Researcher: What surface of the target, a bacterial endonuclease, does this antibody Fv cover?

Modeller: Mainly an early helix and its flanking loops, plus part of a later, arginine-rich helix. The structures and outcomes all come from computation, with no experiment behind them.

Researcher: The target sequence is MGRSQSATDHHGGRQPNRRERMSMILERDGNDCVWCRRAFDNHLVVPTTEHLVPRIKGGPSWIENEVAACKRCNNERGHRTLGEFADECEGLARKPDVARIIQSLERLTDAIASRGGQRRARPYVATQLRRLRRR

The starting design is VH: QVQLKESGPDLVQPSQTLSLTCTVSGFSLTDYNVHWVRQPPGKGLEWVGTLFHRGGTAYNSALKSRLSISRDTSKNQVFLKLSSLETEDTAMYYCTRRDRGSGIPQGFAYWGQGTSVTVSS VL: DIQMTQTTSSLSASLGDRVTFSCRASQDVGKDLNWYQQKPDGTVKLLIFYANNLQSGVPSRFSGSGSGTDYSLTIANLEQEDFATYFCQQNYYLPSTFGSGTKLEIK

This is the structural model for those sequences.
């Protein structure tokens, strides 16, 4: 499944684009940053799509691999693992929503199992789930 | 309390434009998506389109060339316009909204009562 | 568009029975599959979301299951109020699409 499926694909449904996914994610998860828990506004705290498994680590462009994070937290995370960044956020007296991240990783695990492939993302998800569940 | 209510004409003629209003209360249109769903007599439900809370729309491809969805956030109203009406546009029209989730994709939990539209000459 | 197939248009059952409704998607819908009840007056009520999550206020005799392309709704211990039409809906792809429905009738 590609990231940029055409809106004119008439043989099956189309995947939502990034803007559509942002709105869907906010419905699914609530209107706050997964990392710092600040409520999104249209001024200081702006939502971005945050990849659970980074693209450089083989993360797919699927809504199951996405949560909402503010621009600040998205930039600060860089390539850190979910567990590493959760620890860093707590060290800054932030309260990352680890339960939401675990729920999303569980859905991503199910999606990978159903669709197959994702050779690099599969072990990443498994490792991060084990680490996050120990907290 | 979350409420949605559809309003508009109950009888329109072919080739005219249908104009429906969904009036909402108990929530802000800048926080929640609103969806239009219709049901032709004796048939199943058909998604018409979505107005996203951050702006923008998604339309059913079968209706896209004739469809416009918009809002007035200050009046808590969502509008549906469907042009070049045909008799097969006869249906009950609903507006609907999802619950706010906490990590799990949600279904359409809140529905208006629906408004019946007949397209007939 | 994703086709949602409910091959059975009607089912007959008695009070107290257990019934199962089937729904098949034309491709994997990521468990983003909902079930609705519609009464004859047109009232629509969400029962199950994301394949197997019970909506608040819905009796526990309703349950959902499935993944990939095949999904089911089960009602245990049928009550008078349960005789209605049941629709599945995928919400993973655009456009969101519904099955044609299965009417549950009293035997």
């Amino acid at each position: 499944m590609g990231r940029s499926q055409s809106a004119t694909d008439h043989h099956g449904g189309r995947q939502p684009n990034r803007r559509e996914r942002m709105s869907m994610i906010l419905e699914r998860d609530g209107n706050d940053c997964v990392w710092c828990r600040r409520a999104f506004d249209n001024h200081l705290v702006v939502p971005t799509t945050e990849h659970l498994v980074p693209r450089i680590k083989g993360g797919p462009s699927w809504i199951e691999n996405e949560v909402a994070a503010c621009k600040r937290c998205n930039n600060e995370r860089g390539h850190r693992t979910l567990g590493e960044f959760a620890d860093e956020c707590e060290g800054l007296a932030r309260k990352p929503d680890v339960a939401r991240i675990i729920q999303s990783l569980e859905r991503l695990t199910d999606a990978i199992a159903s669709r197959g492939g994702q050779r690099r993302a599969r072990p990443y998800v498994a490792t991060q789930l084990r680490r996050l569940r120990r907290r | 309390q979350v409420q949605l209510k559809e309003s508009g004409p109950d009888l329109v003629q072919p080739s005219q434009t249908l104009s429906l209003t969904c009036t909402v209360s108990g929530f802000s249109l800048t926080d929640y998506n609103v969806h239009w769903v219709r049901q032709p007599p004796g048939k199943g439900l058909e998604w018409v389109g979505t107005l996203f809370h951050r702006g923008g729309t998604a339309y059913n491809s079968a209706l896209k060339s004739r469809l416009s969805i918009s809002r007035d956030t200050s009046k808590n109203q969502v509008f549906l316009k469907l042009s070049s009406l045909e008799t097969e546009d006869t249906a009950m029209y609903y507006c609907t909204r999802r619950d706010r989730g906490s990590g799990i994709p949600q279904g359409f939990a809140y529905w208006g009562q629906g408004t019946s539209v007949t397209v007939s000459s | 568009d994703i086709q949602m197939t409910q091959t059975t248009s009607s089912l007959s059952a008695s009070l107290g029975d257990r019934v199962t409704f089937s729904c098949r998607a034309s491709q994997d819908v990521g468990k983003d599959l909902n079930w609705y009840q519609q009464k004859p007056d047109g009232t629509v009520k969400l029962l199950i979301f994301y394949a197997n999550n019970l909506q608040s206020g819905v009796p526990s005799r309703f349950s959902g299951s499935g993944s990939g392309t095949d999904y089911s709704l089960t009602i245990a211990n049928l009550e008078q109020e349960d005789f209605a039409t049941y629709f599945c809906q995928q919400n993973y792809y655009l456009p969101s699409t519904f099955g044609s429905g299965t009417k549950l009738e009293i035997k």

I number each chain sequentially and mark binder residues HC (heavy) or LC (light); unmarked residues are the target's. How does HC R54L compare with the start? The arginine, in CDR-H2, only grazes M22, S23, L26, N42 and P47.

Modeller: It is predicted to outperform the start by far and becomes the best design so far. Leucine packs against M22 and S23, its backbone hydrogen-bonding to S23, and HC F52 gains M24. A compact hydrophobic side chain probably suits this partly nonpolar patch better than a long, charged one.

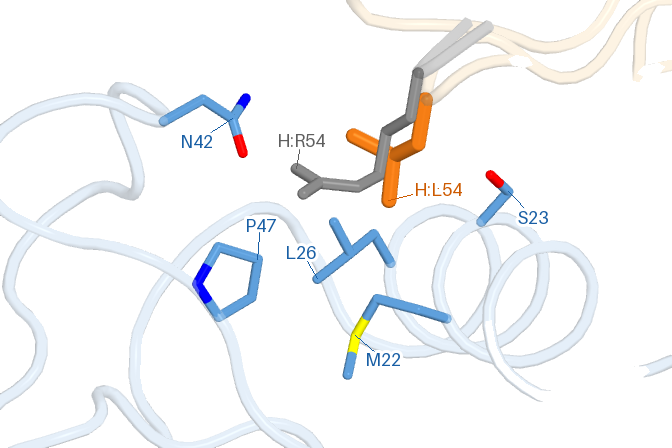
HC R54L beside M22, S23, L26, N42 and P47, with the old side chain gray, the new one orange and target residues blue. Throughout, dashed lines are the polar contacts of just the one model drawn; the text counts only contacts that most of the models share.

Researcher: Does adding HC F52M and HC R98K tighten binding? The phenylalanine rests on E20, S23 and M24; the CDR-H3 arginine forms a salt bridge with E27.

Modeller: Yes, predicted binding is tighter, and both swaps carry forward. Methionine lies against R19, E20 and S23, while lysine keeps the bridge. Hydrogen bonds appear from HC N33 to S23, HC H35 to E27 and HC H53 to N31, though HC L54 loses its M22 packing and S23 bond. The new bonds may explain the gain, but neither swap can be credited alone.

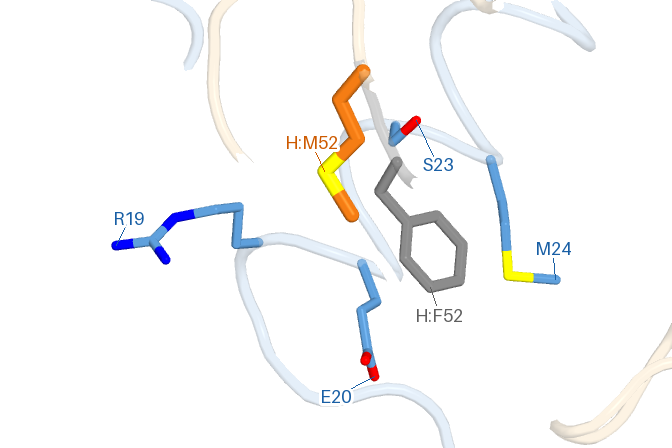
HC F52M with R19, E20, S23 and M24.

Researcher: How would you categorise LC G30S? This CDR-L1 glycine hardly reaches E64 and R115.

Modeller: Affinity-neutral in the prediction, so glycine stays. Serine hydrogen-bonds to E64, perhaps only replacing a bond to water.

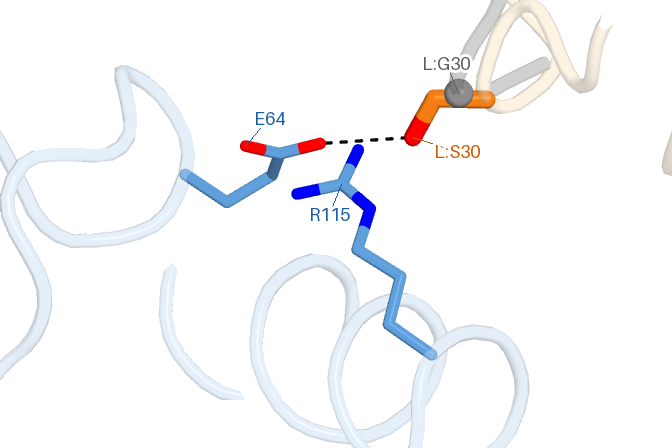
LC G30S with E64 and R115.

Researcher: How does LC D28G with LC L94S compare? The aspartate pairs with R115. The CDR-L3 leucine lies against R14, P16 and E20 and bonds to R14 backbone to backbone.

Modeller: This mutant is predicted to fall short of the best design so far. The binder shifts, leaving glycine just brushing S114 and serine H11. Losing the salt bridge, the leucine's grip or both could be responsible.

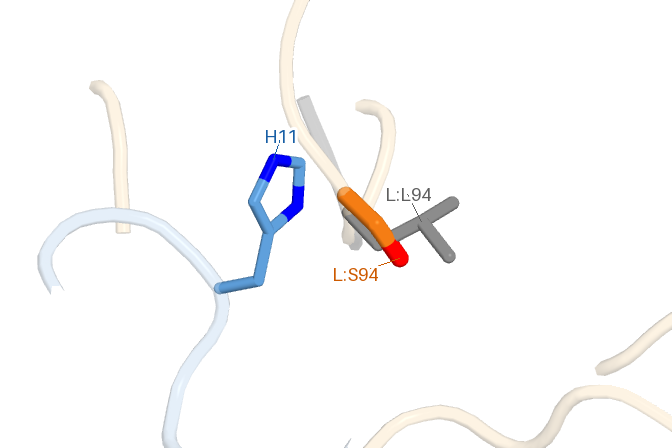
LC L94S near H11, with the old binder laid onto the new pose.

Researcher: Is binding tighter with HC N33L and LC L94I? The CDR-H1 asparagine hydrogen-bonds to S23 and E27, and the leucine holds R14, P16 and E20.

Modeller: No, modelled binding is weaker. Isoleucine preserves the leucine's contacts. HC L33 touches S23 and E27 without hydrogen-bonding, and HC L54 loses a backbone bond to N42. I suspect the missing amide, though it isn't tested alone.

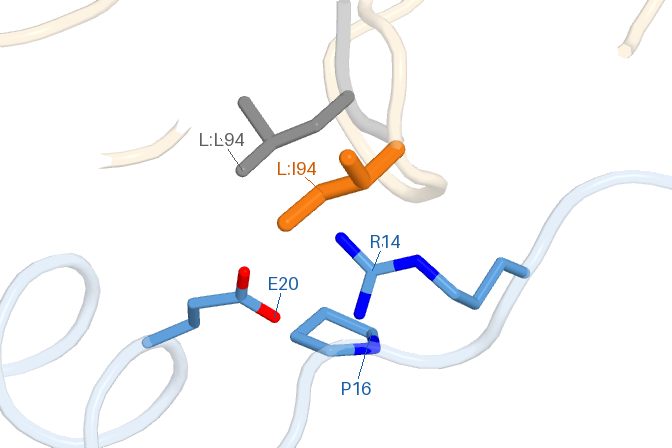
LC L94I with R14, P16 and E20.

Researcher: Categorise HC N33I with HC I104R. The asparagine bonds to S23 and E27; the CDR-H3 isoleucine skims R28, Q103 and R107.

Modeller: Strongly affinity-reducing, as computed. The pose shifts. HC I33 packs on E27 but bonds to it only through its backbone, and the HC H35 and HC H53 hydrogen bonds disappear. HC R104 makes little contact and brings positive charge near R28 and R107. Either swap could hurt.

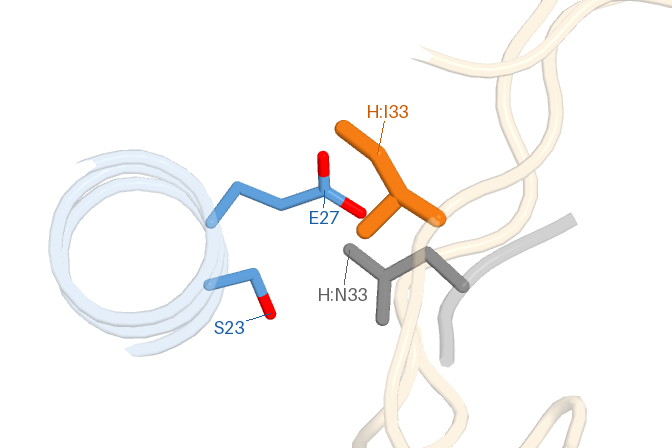
HC N33I with S23 and E27.

Researcher: Where does HC K98E with LC L94Y stand? The lysine bridges to E27, and the leucine sits on R14, P16 and E20.

Modeller: It is predicted to fall far short, with no reliable pose from which to read contacts. Glutamate would plausibly repel E27, and tyrosine may be too bulky.

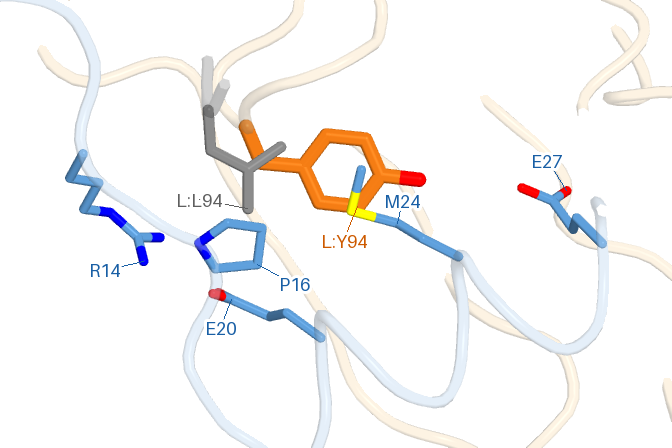
LC L94Y laid onto the earlier design's pose, with R14, P16, E20, M24 and E27.

Researcher: Do LC Y50H and LC Y92N strengthen binding? The first tyrosine, in CDR-L2, leans on R107. The second, in CDR-L3, packs against I63 and E64 and hydrogen-bonds to E64 and R115.

Modeller: No, binding is expected to weaken. The binder docks differently: histidine has no lasting contact, and asparagine bonds to Q103 and R107. The tyrosines probably help fix the light chain's placement.

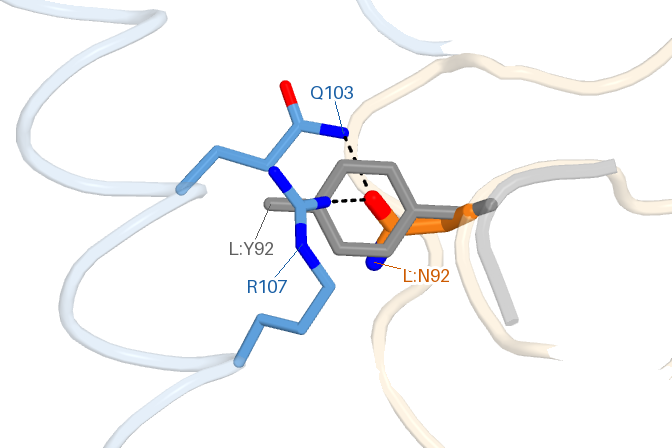
LC Y92N with Q103 and R107, the old binder laid onto the new pose.

Researcher: Which category fits HC H35K with LC Y92F? The CDR-H1 histidine hydrogen-bonds to E27, the tyrosine to E64 and R115.

Modeller: Sharply affinity-reducing in the model, which finds no convincing placement. Phenylalanine lacks the hydrogen-bonding hydroxyl, and lysine might crowd HC K98 at E27; I can't separate the effects.

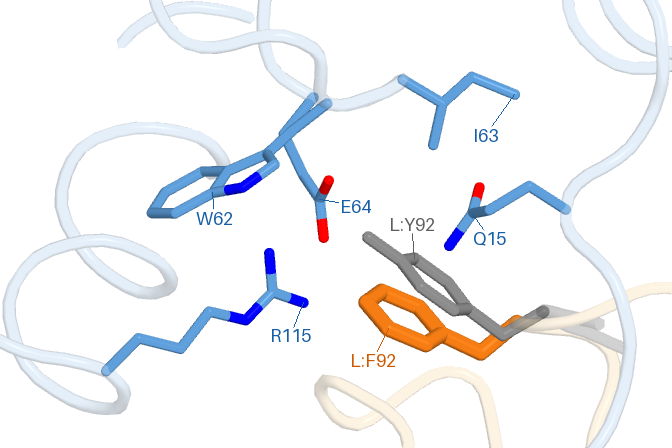
LC Y92F laid onto the earlier design's pose, with Q15, W62, I63, E64 and R115.

Researcher: How does HC G103N with LC D28E compare? The CDR-H3 glycine's backbone bonds to R28 and R107, and the aspartate pairs with R115.

Modeller: Its predicted affinity falls far below the best design so far. In a different pose, asparagine only brushes residues including G30, N31, D32 and R37, and glutamate finds no stable partner. The close backbone approach may require glycine, although the longer acid could contribute.

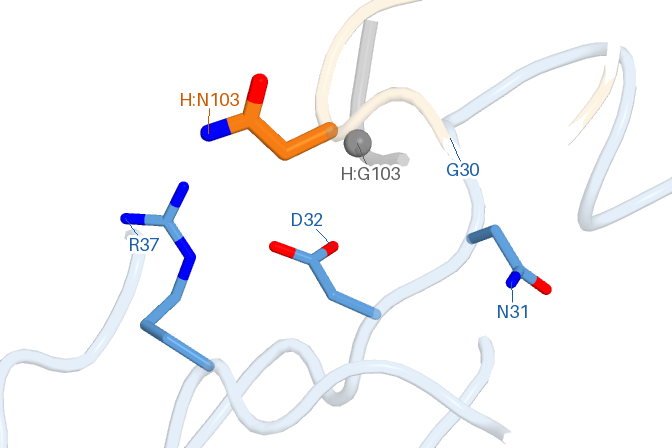
HC G103N with G30, N31, D32 and R37, the old binder laid onto the new pose.

Researcher: Does HC L54G with HC A58P bind more tightly? In the best design so far, the leucine covers D41, N42 and P47, its backbone bonding to N42. The CDR-H2 alanine touches E20.

Modeller: No, computed binding is much weaker. Proline still touches E20, but glycine scarcely reaches N42, and HC M52 and HC H53 lose contacts. Removing the leucine probably loosens CDR-H2, though proline may also distort it.

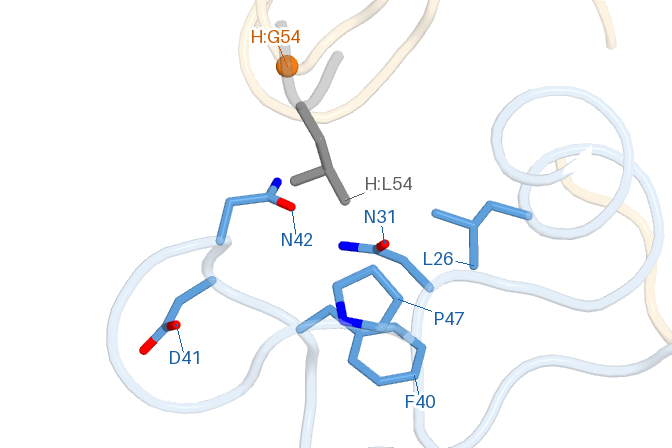
HC L54G with L26, N31, F40, D41, N42 and P47.

Researcher: Categorise LC Y50D, replacing the tyrosine against R107.

Modeller: Predicted to be strongly affinity-reducing, with no trustworthy pose. Despite its complementary charge, aspartate apparently cannot replace a broad aromatic face against the arginine.

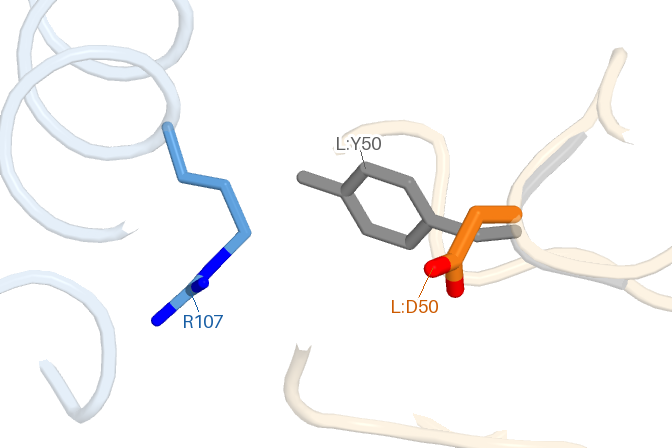
LC Y50D laid onto the earlier design's pose, with R107.

Researcher: How does LC L94R compare? The leucine contacts R14, P16 and E20.

Modeller: It closely matches the best design so far in predicted affinity, so leucine remains. Arginine keeps those contacts, including the R14 backbone bond, and adds M24. Its hydrocarbon stem likely stands in for leucine.

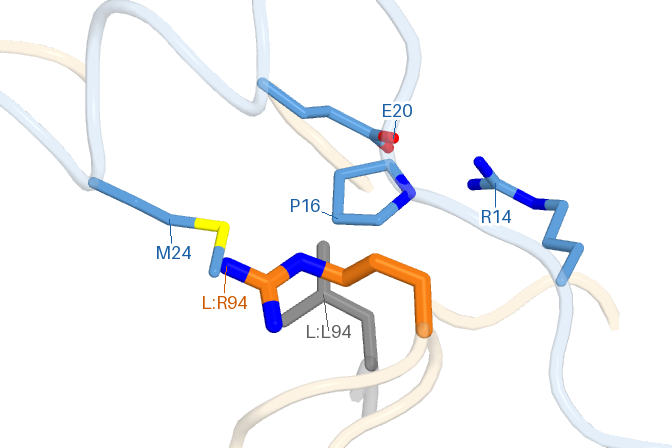
LC L94R with R14, P16, E20 and M24.

Researcher: Is binding tighter with HC R100P and LC G30R? The CDR-H3 arginine rests on G30, while the glycine lies loosely beside E64 and R115.

Modeller: No, it is predicted to be far weaker. The binder shifts, and neither new residue keeps a steady contact. HC G101 loses its backbone bond to G30, and LC D28 its bridge to R115. Proline may bend CDR-H3, or the new arginine may repel R115.

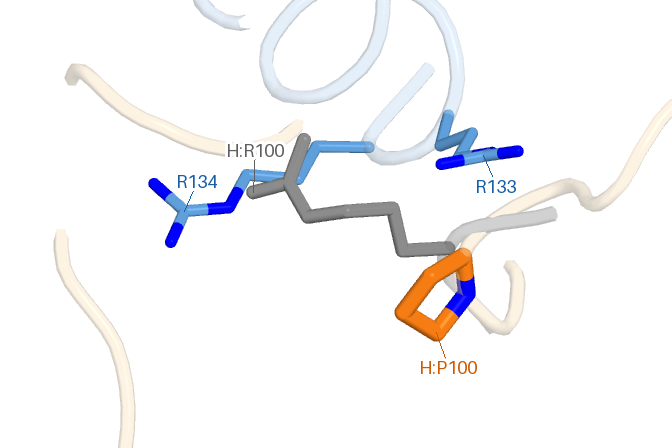
HC R100P with R133 and R134, the old binder laid onto the new pose.

Researcher: Which design is best overall?

Modeller: The one carrying HC R54L, HC F52M and HC R98K. Its modelled interface is confident, and its predicted binding far exceeds the start's.

Its sequence is VH: QVQLKESGPDLVQPSQTLSLTCTVSGFSLTDYNVHWVRQPPGKGLEWVGTLMHLGGTAYNSALKSRLSISRDTSKNQVFLKLSSLETEDTAMYYCTRKDRGSGIPQGFAYWGQGTSVTVSS VL: DIQMTQTTSSLSASLGDRVTFSCRASQDVGKDLNWYQQKPDGTVKLLIFYANNLQSGVPSRFSGSGSGTDYSLTIANLEQEDFATYFCQQNYYLPSTFGSGTKLEIK

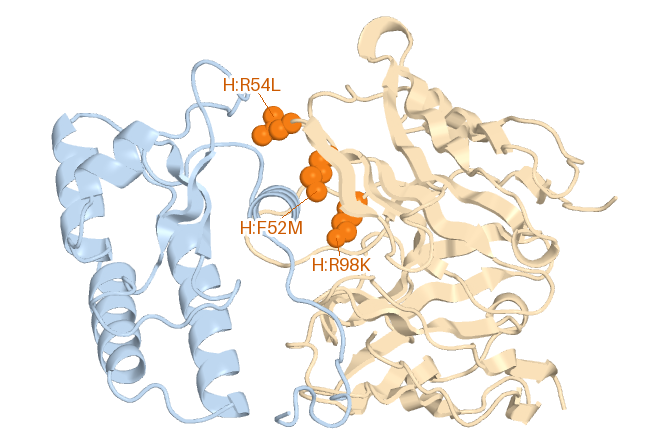
The final complex, target pale blue and binder pale orange, with side chains that differ from the start as orange spheres.

Researcher: What does this target want from a binder?

Modeller: The predictions favor surrounding E27 with a positive charge at HC 98 and hydrogen-bonding partners at HC N33 and HC H35, while the backbone of HC G101 to HC G103 bonds along E27, R28 and G30. They favor hydrophobic packing from HC M52 and HC L54, a tyrosine at LC 50 against R107, another at LC 92 bonding to E64 and R115, and LC D28 opposite R115. LC 94 accepts leucine or arginine against R14, P16 and E20.

They argue against trading the tyrosines for smaller residues, placing acidic or nonpolar side chains at E27, shrinking HC L54 or disturbing the CDR-H3 backbone. Apart from LC Y50D, those warnings rest on paired swaps, so individual blame remains uncertain.